# Side-chain replacements in a minibinder against a MarR-type protein

The target is an HTH marR-type domain-containing protein from Parvularculaceae, and the sequence used may be one domain of it.

Target sequence: MSEERDIAPDRKARGIALLLEQTARLVYDEKQPRALHAVQWSALRYLERAGAKSRNVAGLAKYLGVTSGPASRTAASLVSRGLAEVMDSPTDSRTKIINLTDAGHAALEHDPLNRCARIVHELGDDELSTLALALNKLHSRLSKPSDD

Starting 73-residue minibinder: SREEEILEEIKKVIKKFLEEGELDESVKKLVPLFAELSEEGQKKAVLIFLNQDNEMAVYLMREMLKEYYKSQE

The two are predicted to dock like this:
Amino acid sequence: MSEERDIAPDRKARGIALLLEQTARLVYDEKQPRALHAVQWSALRYLERAGAKSRNVAGLAKYLGVTSGPASRTAASLVSRGLAEVMDSPTDSRTKIINLTDAGHAALEHDPLNRCARIVHELGDDELSTLALALNKLHSRLSKPSDD
Amino acid sequence: SREEEILEEIKKVIKKFLEEGELDESVKKLVPLFAELSEEGQKKAVLIFLNQDNEMAVYLMREMLKEYYKSQE
Repeated sequence: MSEERDIAPDRKARGIALLLEQTARLVYDEKQPRALHAVQWSALRYLERAGAKSRNVAGLAKYLGVTSGPASRTAASLVSRGLAEVMDSPTDSRTKIINLTDAGHAALEHDPLNRCARIVHELGDDELSTLALALNKLHSRLSKPSDD
Repeated sequence: SREEEILEEIKKVIKKFLEEGELDESVKKLVPLFAELSEEGQKKAVLIFLNQDNEMAVYLMREMLKEYYKSQE
């Protein structure tokens, strides 16, 4: 029997990857008026809870797993919608601080992730911990390029 | 048990992080604690992070696991 099978990836793995992509798209219902994109929701959640020293483009970029360009564009989109505001740091005029507006805080009361969380709650603790570990392993591997 | 002691220490590091926000320091403390746990203990630790009901605890767990998997290479 051949000791090495280096042909195509396991069909089960590709099926799981497809389900992940399709399930993630369902969390954010595009039919609602003024629907925010997934990355905009992620930024709102971060900006609500991050400490003051990290409420900036650099902290947002690290949290989102992107470079500063995409993070800056995401922050700008929230500002354009009136959900966030950017100002110069009082101690370093080259540093921008990003804070949620009252509208930004109010938007999070209707975070569509809450519906997904209620459905996920139906899984048992063992399934939840197993799923979390698997998702984090995948996130870790996808976050770093294999060749640097 | 030893694993219960480790899990309690993980809870303390999470709580301190949620209060102080020192991500890199917290990750550095958590990785060896998590690595010492059995597979079942690691599942329990994940539930401890998730039960904080706080996105920053999930963020801490994500960054800890990234460093943990890196250390396993």

The site is mostly helical and draws on two stretches of the target. One presents Y46 and Y63 among the basic residues R45, R49 and K62. The other runs from the acidic D125 and D126, past S129 and L133, to K144. The binder meets them mainly through its helices 3 and 4. All structures and effects on binding reported here are computed, not measured. Each trial alters the working design, the best so far, and only improvements are carried forward.

## Helices 3 and 4 across the site

Trial 1 replaces R with S at position 62 in helix 4. The arginine hydrogen-bonds to the backbone of target K62 and Y63 and rests against H139. There is reason to expect weaker binding. Serine only grazes H139 and is probably too short to reach the target backbone.

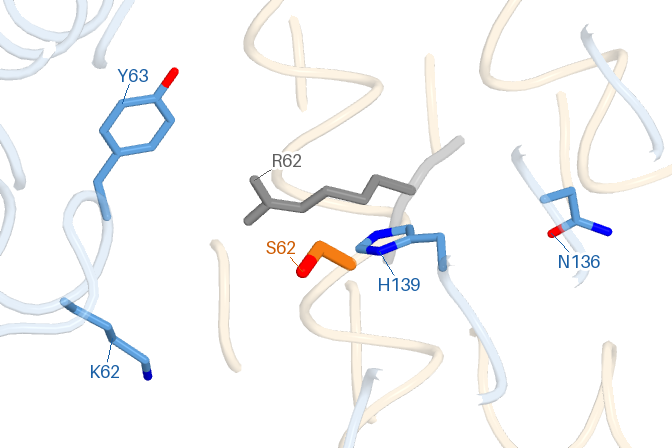
R to S at position 62 near target K62, Y63, N136 and H139, with the old side chain gray, the new one orange and target residues blue. Here and below, any dashes link polar atoms that lie close in one sampled model; the text counts only contacts that most of the models share.

Trial 2 changes Y to N at position 59, where the helix 4 tyrosine lies against target Y63. Predicted affinity declines from that of the working design. The variant cannot be placed reliably, so its contacts are unknown, but a small amide is plausibly a poor substitute for a ring.

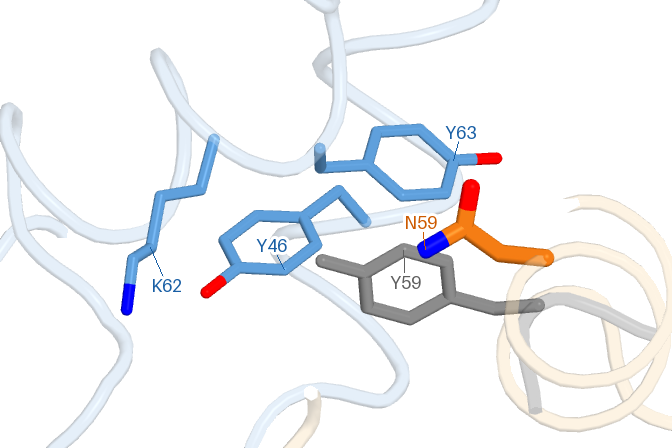
Y to N at position 59, with target Y46, K62 and Y63.

Trial 3 changes L to H at position 47 in helix 3, where leucine contacts target D125 and S129. In modelled binding, the variant ties with the working design. Histidine keeps only a marginal contact with S129, suggesting that the leucine's packing contributes little.

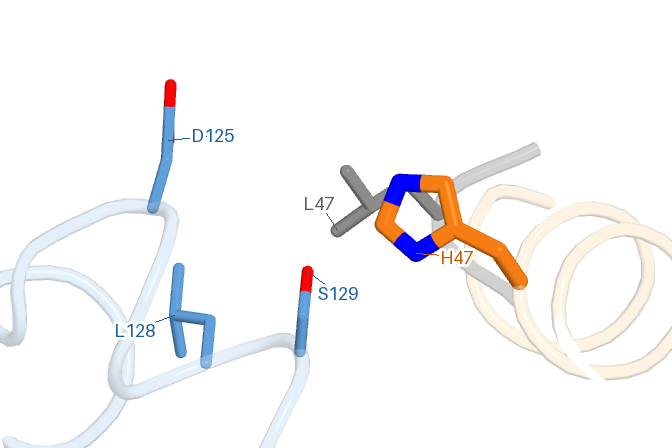
L to H at position 47, with target D125, L128 and S129.

Trial 4 changes E to R at position 55 in helix 4. The glutamate lies against target R45 and forms a salt bridge with R49. With this replacement, the complex is predicted to form as readily as before. Arginine touches both residues and pairs with target E48, while binder E22 gains a salt bridge to target K53. These gains may offset the positive charge now close to R49.

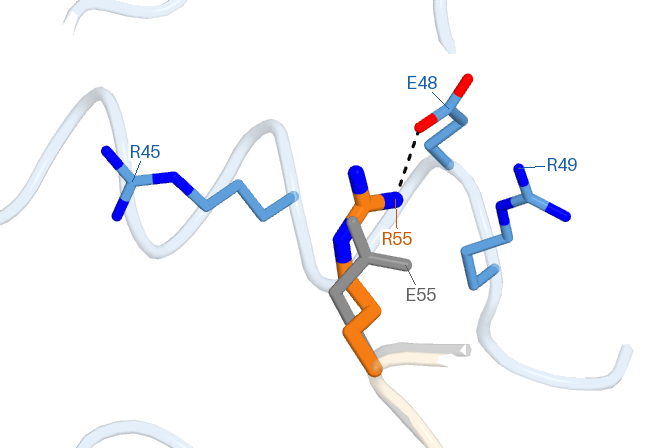
E to R at position 55, with target R45, E48 and R49.

Trial 5 changes Y to Q at position 59, removing the ring that meets target Y63. Binding is expected to be much weaker. No dependable pose emerges, but glutamine's greater length relative to asparagine does not appear to make an amide suitable here.

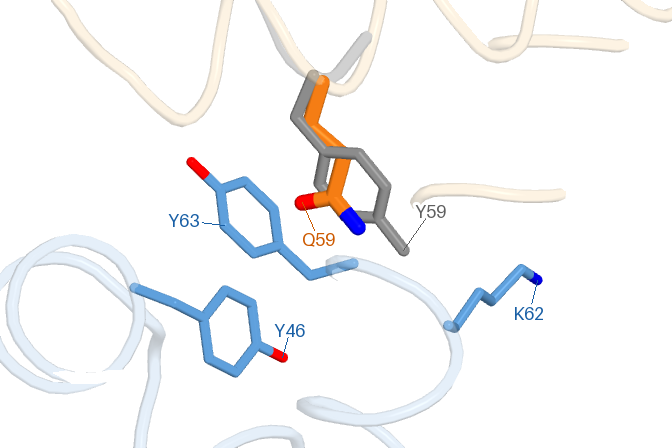
Y to Q at position 59, with target Y46, K62 and Y63.

Trial 6 changes Y to D at position 59, at the same contact with target Y63. Computed affinity falls far below that of the working design. The pose is again uncertain. A carboxylate is costly to remove from water and probably ill suited to this aromatic surface.

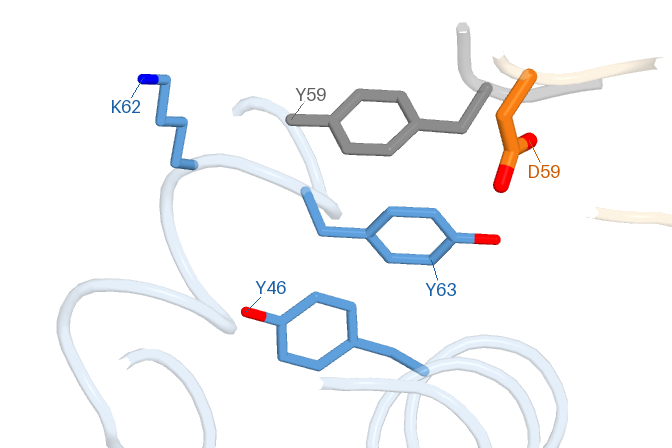
Y to D at position 59, with target Y46, K62 and Y63.

Trial 7 changes Y to L at position 59, exchanging the ring beside target Y63 for an aliphatic group. Predicted binding is level with that of the working design. Leucine preserves the Y63 contact. Together with the polar replacements, this suggests that the position needs hydrophobic bulk but not necessarily a ring.

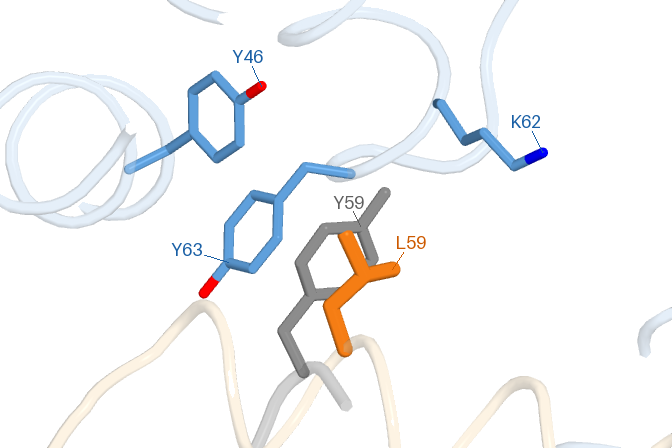
Y to L at position 59, with target Y46, K62 and Y63.

Trial 8 changes L to N at position 47, where leucine sits against target D125 and S129. The complex is expected to form just as readily. Asparagine hydrogen-bonds to S129, and binder E22 again pairs with target K53. This polar patch seems to accept either a hydrogen bond or nonpolar packing.

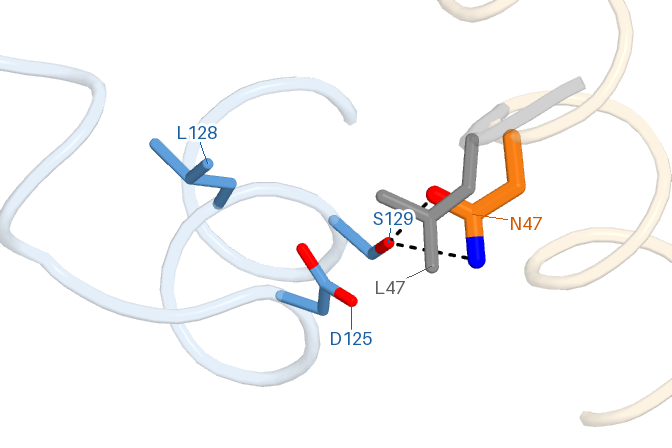
L to N at position 47, with target D125, L128 and S129.

Trial 9 changes V to S at position 46 in helix 3, where valine contacts target S129 and L133. There is reason to expect stronger binding, and S46 enters the working design. Serine only brushes target N136, so its own contacts do not explain the gain. Elsewhere, binder E22 pairs with target K53 and binder E73 approaches the like-charged target D147, which may reflect a shift in the binder's placement.

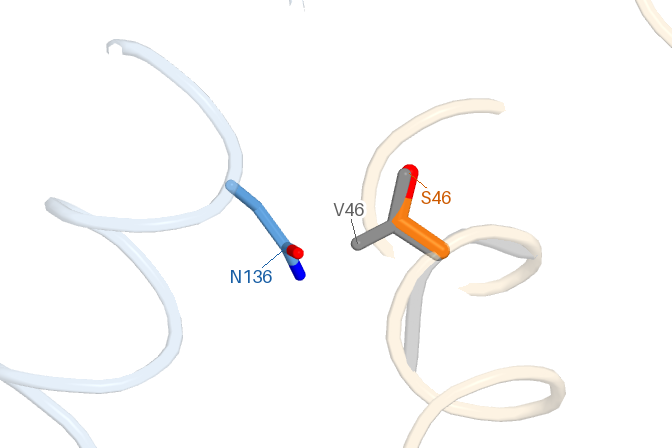
V to S at position 46 near target N136, with the old binder laid onto the new pose.

Trial 10 changes E to V at position 55. The glutamate still touches target R45 and pairs with R49, but now also lies near the like-charged target D111. Predicted affinity improves, and V55 is carried forward. Valine fits against target R45, R49 and Y63, and binder E73 is no longer close to target D147. Nonpolar contact with the arginine stems and the ring, together with reduced repulsion, probably outweighs the lost salt bridge.

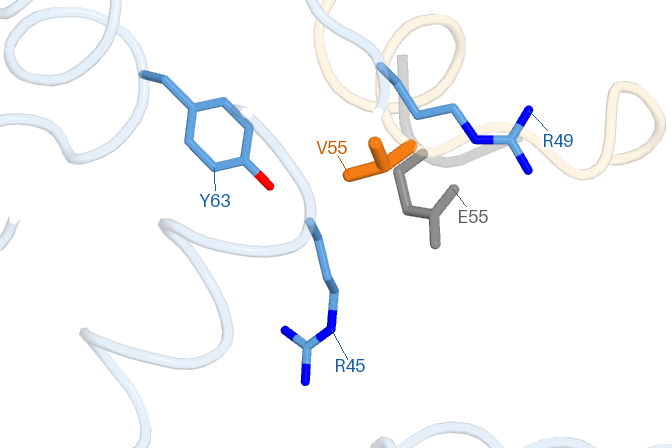
E to V at position 55, with target R45, R49 and Y63.

## The binder's C-terminal region

Trial 11 changes K to H at position 66 in helix 4, where lysine now makes only glancing contact with target S143. Neither the variant nor the working design has the advantage in computed binding. Histidine hydrogen-bonds to the S143 backbone and meets target P145, but these contacts at the edge of the site appear to add little.

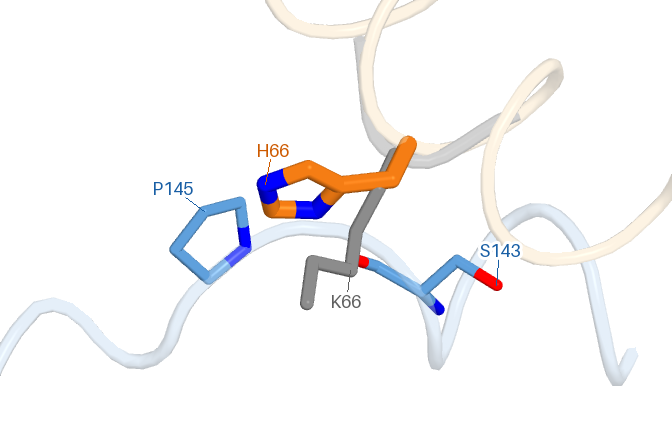
K to H at position 66, with target S143 and P145.

Trial 12 changes Y to F at position 69 in helix 4, where tyrosine currently rests on target S140 and K144. Without the hydroxyl, the complex is predicted to form equally readily. Phenylalanine contacts target K137 and S140, while binder D24 loses its salt bridge to target K62. The hydroxyl seems dispensable in this design.

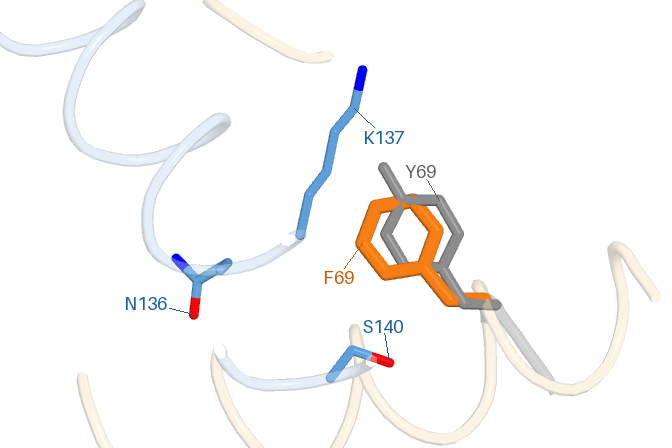
Y to F at position 69 near target N136, K137 and S140, with the old binder laid onto the new pose.

Trial 13 changes R to Y at position 62, where arginine bonds to the backbone of target K62 and Y63 and contacts H139. Weaker binding is expected. Tyrosine keeps the H139 contact but makes neither hydrogen bond, and binder Y59 loses a contact with target Y46. Since both serine and tyrosine fall short, the backbone bonds probably matter more than bulk alone.

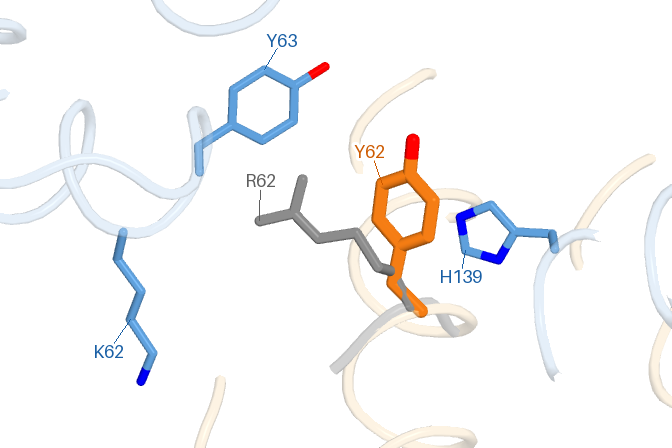
R to Y at position 62, with target K62, Y63 and H139.

Trial 14 changes E to D at position 73, the terminal loop residue that pairs with target K144. Modelled affinity shows no real departure from that of the working design. Aspartate retains the salt bridge, presumably because a flexible chain end accommodates the shorter side chain.

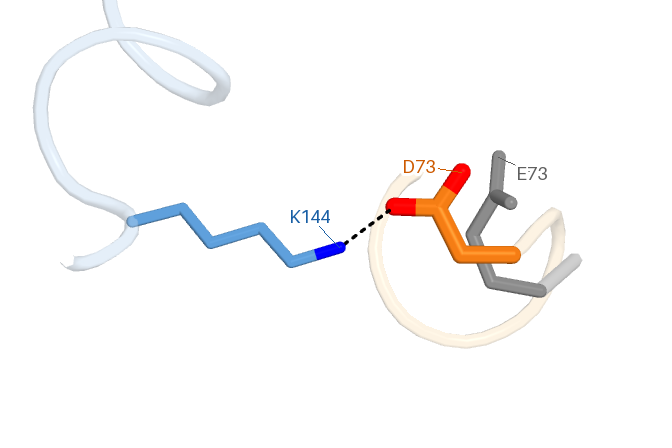
E to D at position 73 near target K144, with the old binder laid onto the new pose.

## The binding face of helix 4

Trial 15 changes V to M at position 55, where valine contacts target R45, R49 and Y63. The predicted binding advantage goes to the working design. Methionine touches only R45. Hydrophobicity alone therefore seems insufficient, and the compact, branched valine probably fits this surface better.

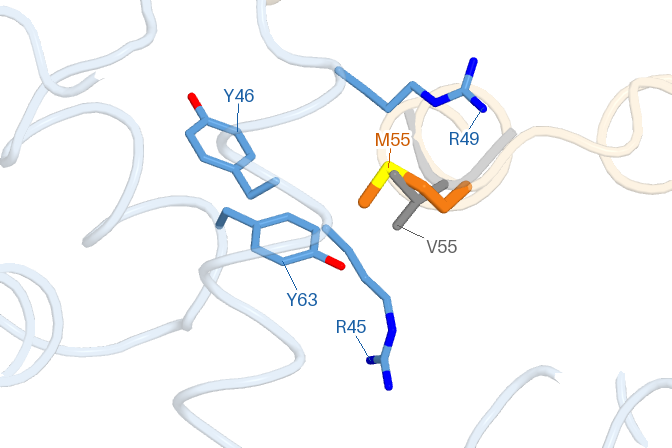
V to M at position 55, with target R45, Y46, R49 and Y63.

Trial 16 changes Y to D at position 59, this time with S46 and V55 in the binder. The tyrosine now contacts target Y46 and Y63 and hydrogen-bonds to the Y63 backbone. The complex is predicted to form far less readily. Aspartate scarcely reaches Y63, and binder L23 and D24 both lose contact with target K62. A new contact between binder M61 and target N136 apparently cannot make up for these losses.

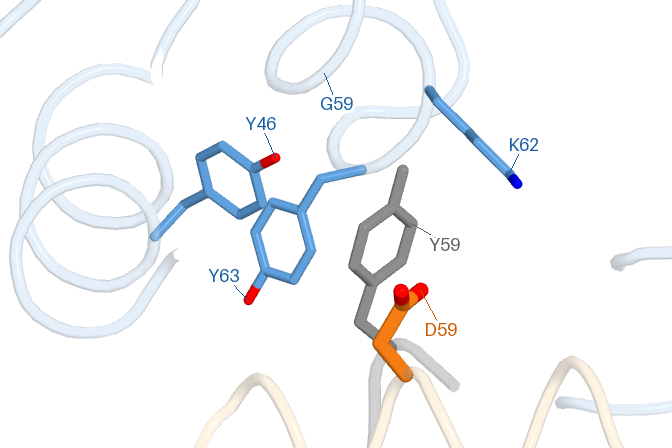
Y to D at position 59, with target Y46, G59, K62 and Y63.

Trial 17 changes K to R at position 66, where lysine just reaches target S143. There is reason to expect neither stronger nor weaker binding. Arginine hydrogen-bonds to the S143 backbone, while binder L23 loses contact with target K62. As with histidine, the added bond seems to bring no net benefit.

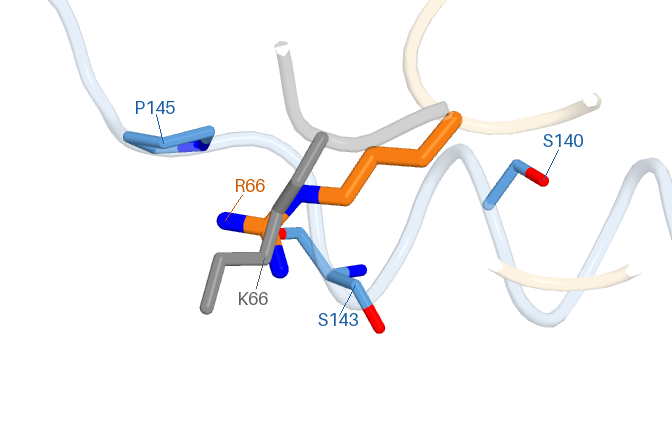
K to R at position 66, with target S140, S143 and P145.

## Helix 3 near target L133 and N136

Trial 18 changes S to V at position 46, restoring the starting residue. In the working design, the serine hydrogen-bonds to target N136. Computed affinity improves, and V46 is kept. Valine again meets target S129 and L133, and binder K43 pairs with target D126. Binder Y69 also bonds to the backbone of target L133 and touches N136.

The predictions thus prefer serine when position 55 is glutamate, but valine when it is valine. The two positions may be coupled through the binder's overall placement, although the contacts do not establish how.

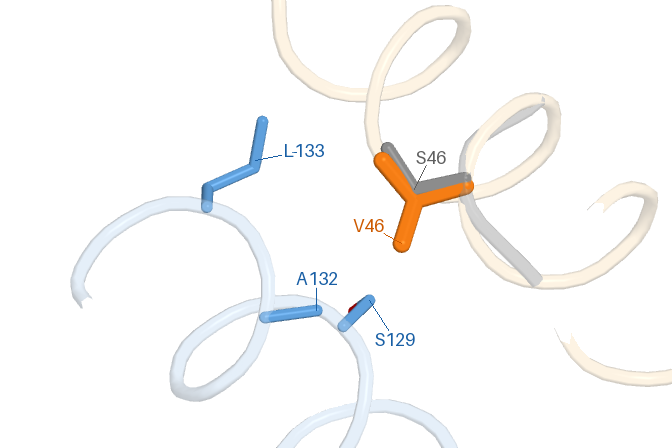
S to V at position 46 near target S129, A132 and L133, with the old binder laid onto the new pose.

Trial 19 changes V to M at position 46, where valine lies against target S129 and L133. Modelled binding favors the working design. Methionine contacts target L133 and N136, but binder K43 loses its salt bridge to target D126, and binder L65 and Y69 lose their packing and backbone bond, respectively, with L133. The longer side chain probably displaces its neighbors from the target.

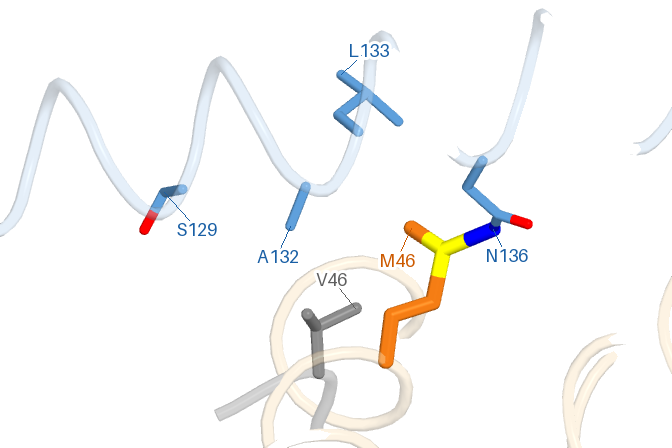
V to M at position 46, with target S129, A132, L133 and N136.

## The interface as a whole

The best design overall is that of trial 18: SREEEILEEIKKVIKKFLEEGELDESVKKLVPLFAELSEEGQKKAVLIFLNQDNVMAVYLMREMLKEYYKSQE

Because position 46 returns to valine, this design differs from the start only by E to V at position 55. Its predicted binding is far better than that of the starting design, and its interface is modelled with confidence.

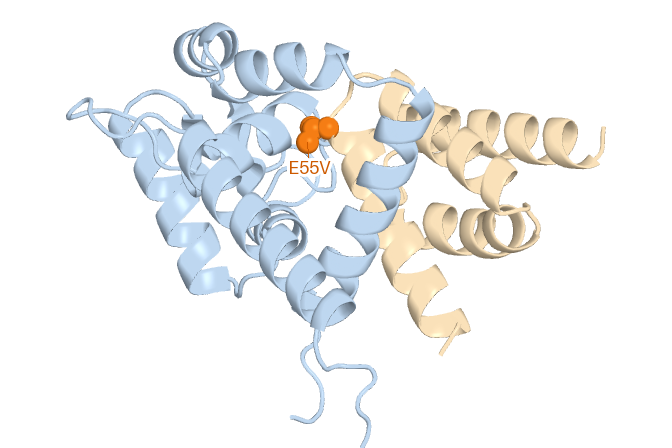
The final complex, with the target pale blue, the binder pale orange and the side chain from E to V at position 55 as orange spheres.

Against this target, the predictions favor a binder anchored by three positions in helix 4. Position 55 does best with a compact valine against target R45, R49 and Y63. Position 59 needs hydrophobic bulk, tyrosine or leucine, beside target Y63, and position 62 favors an arginine that reaches the target backbone. With V55 present, valine at binder position 46 is preferred against target S129 and L133. Binder positions 47, 66, 69 and 73 tolerate the replacements tried without gaining from them. The predictions argue against N, Q or D at position 59, S or Y at position 62, and the longer methionine at position 46 or 55.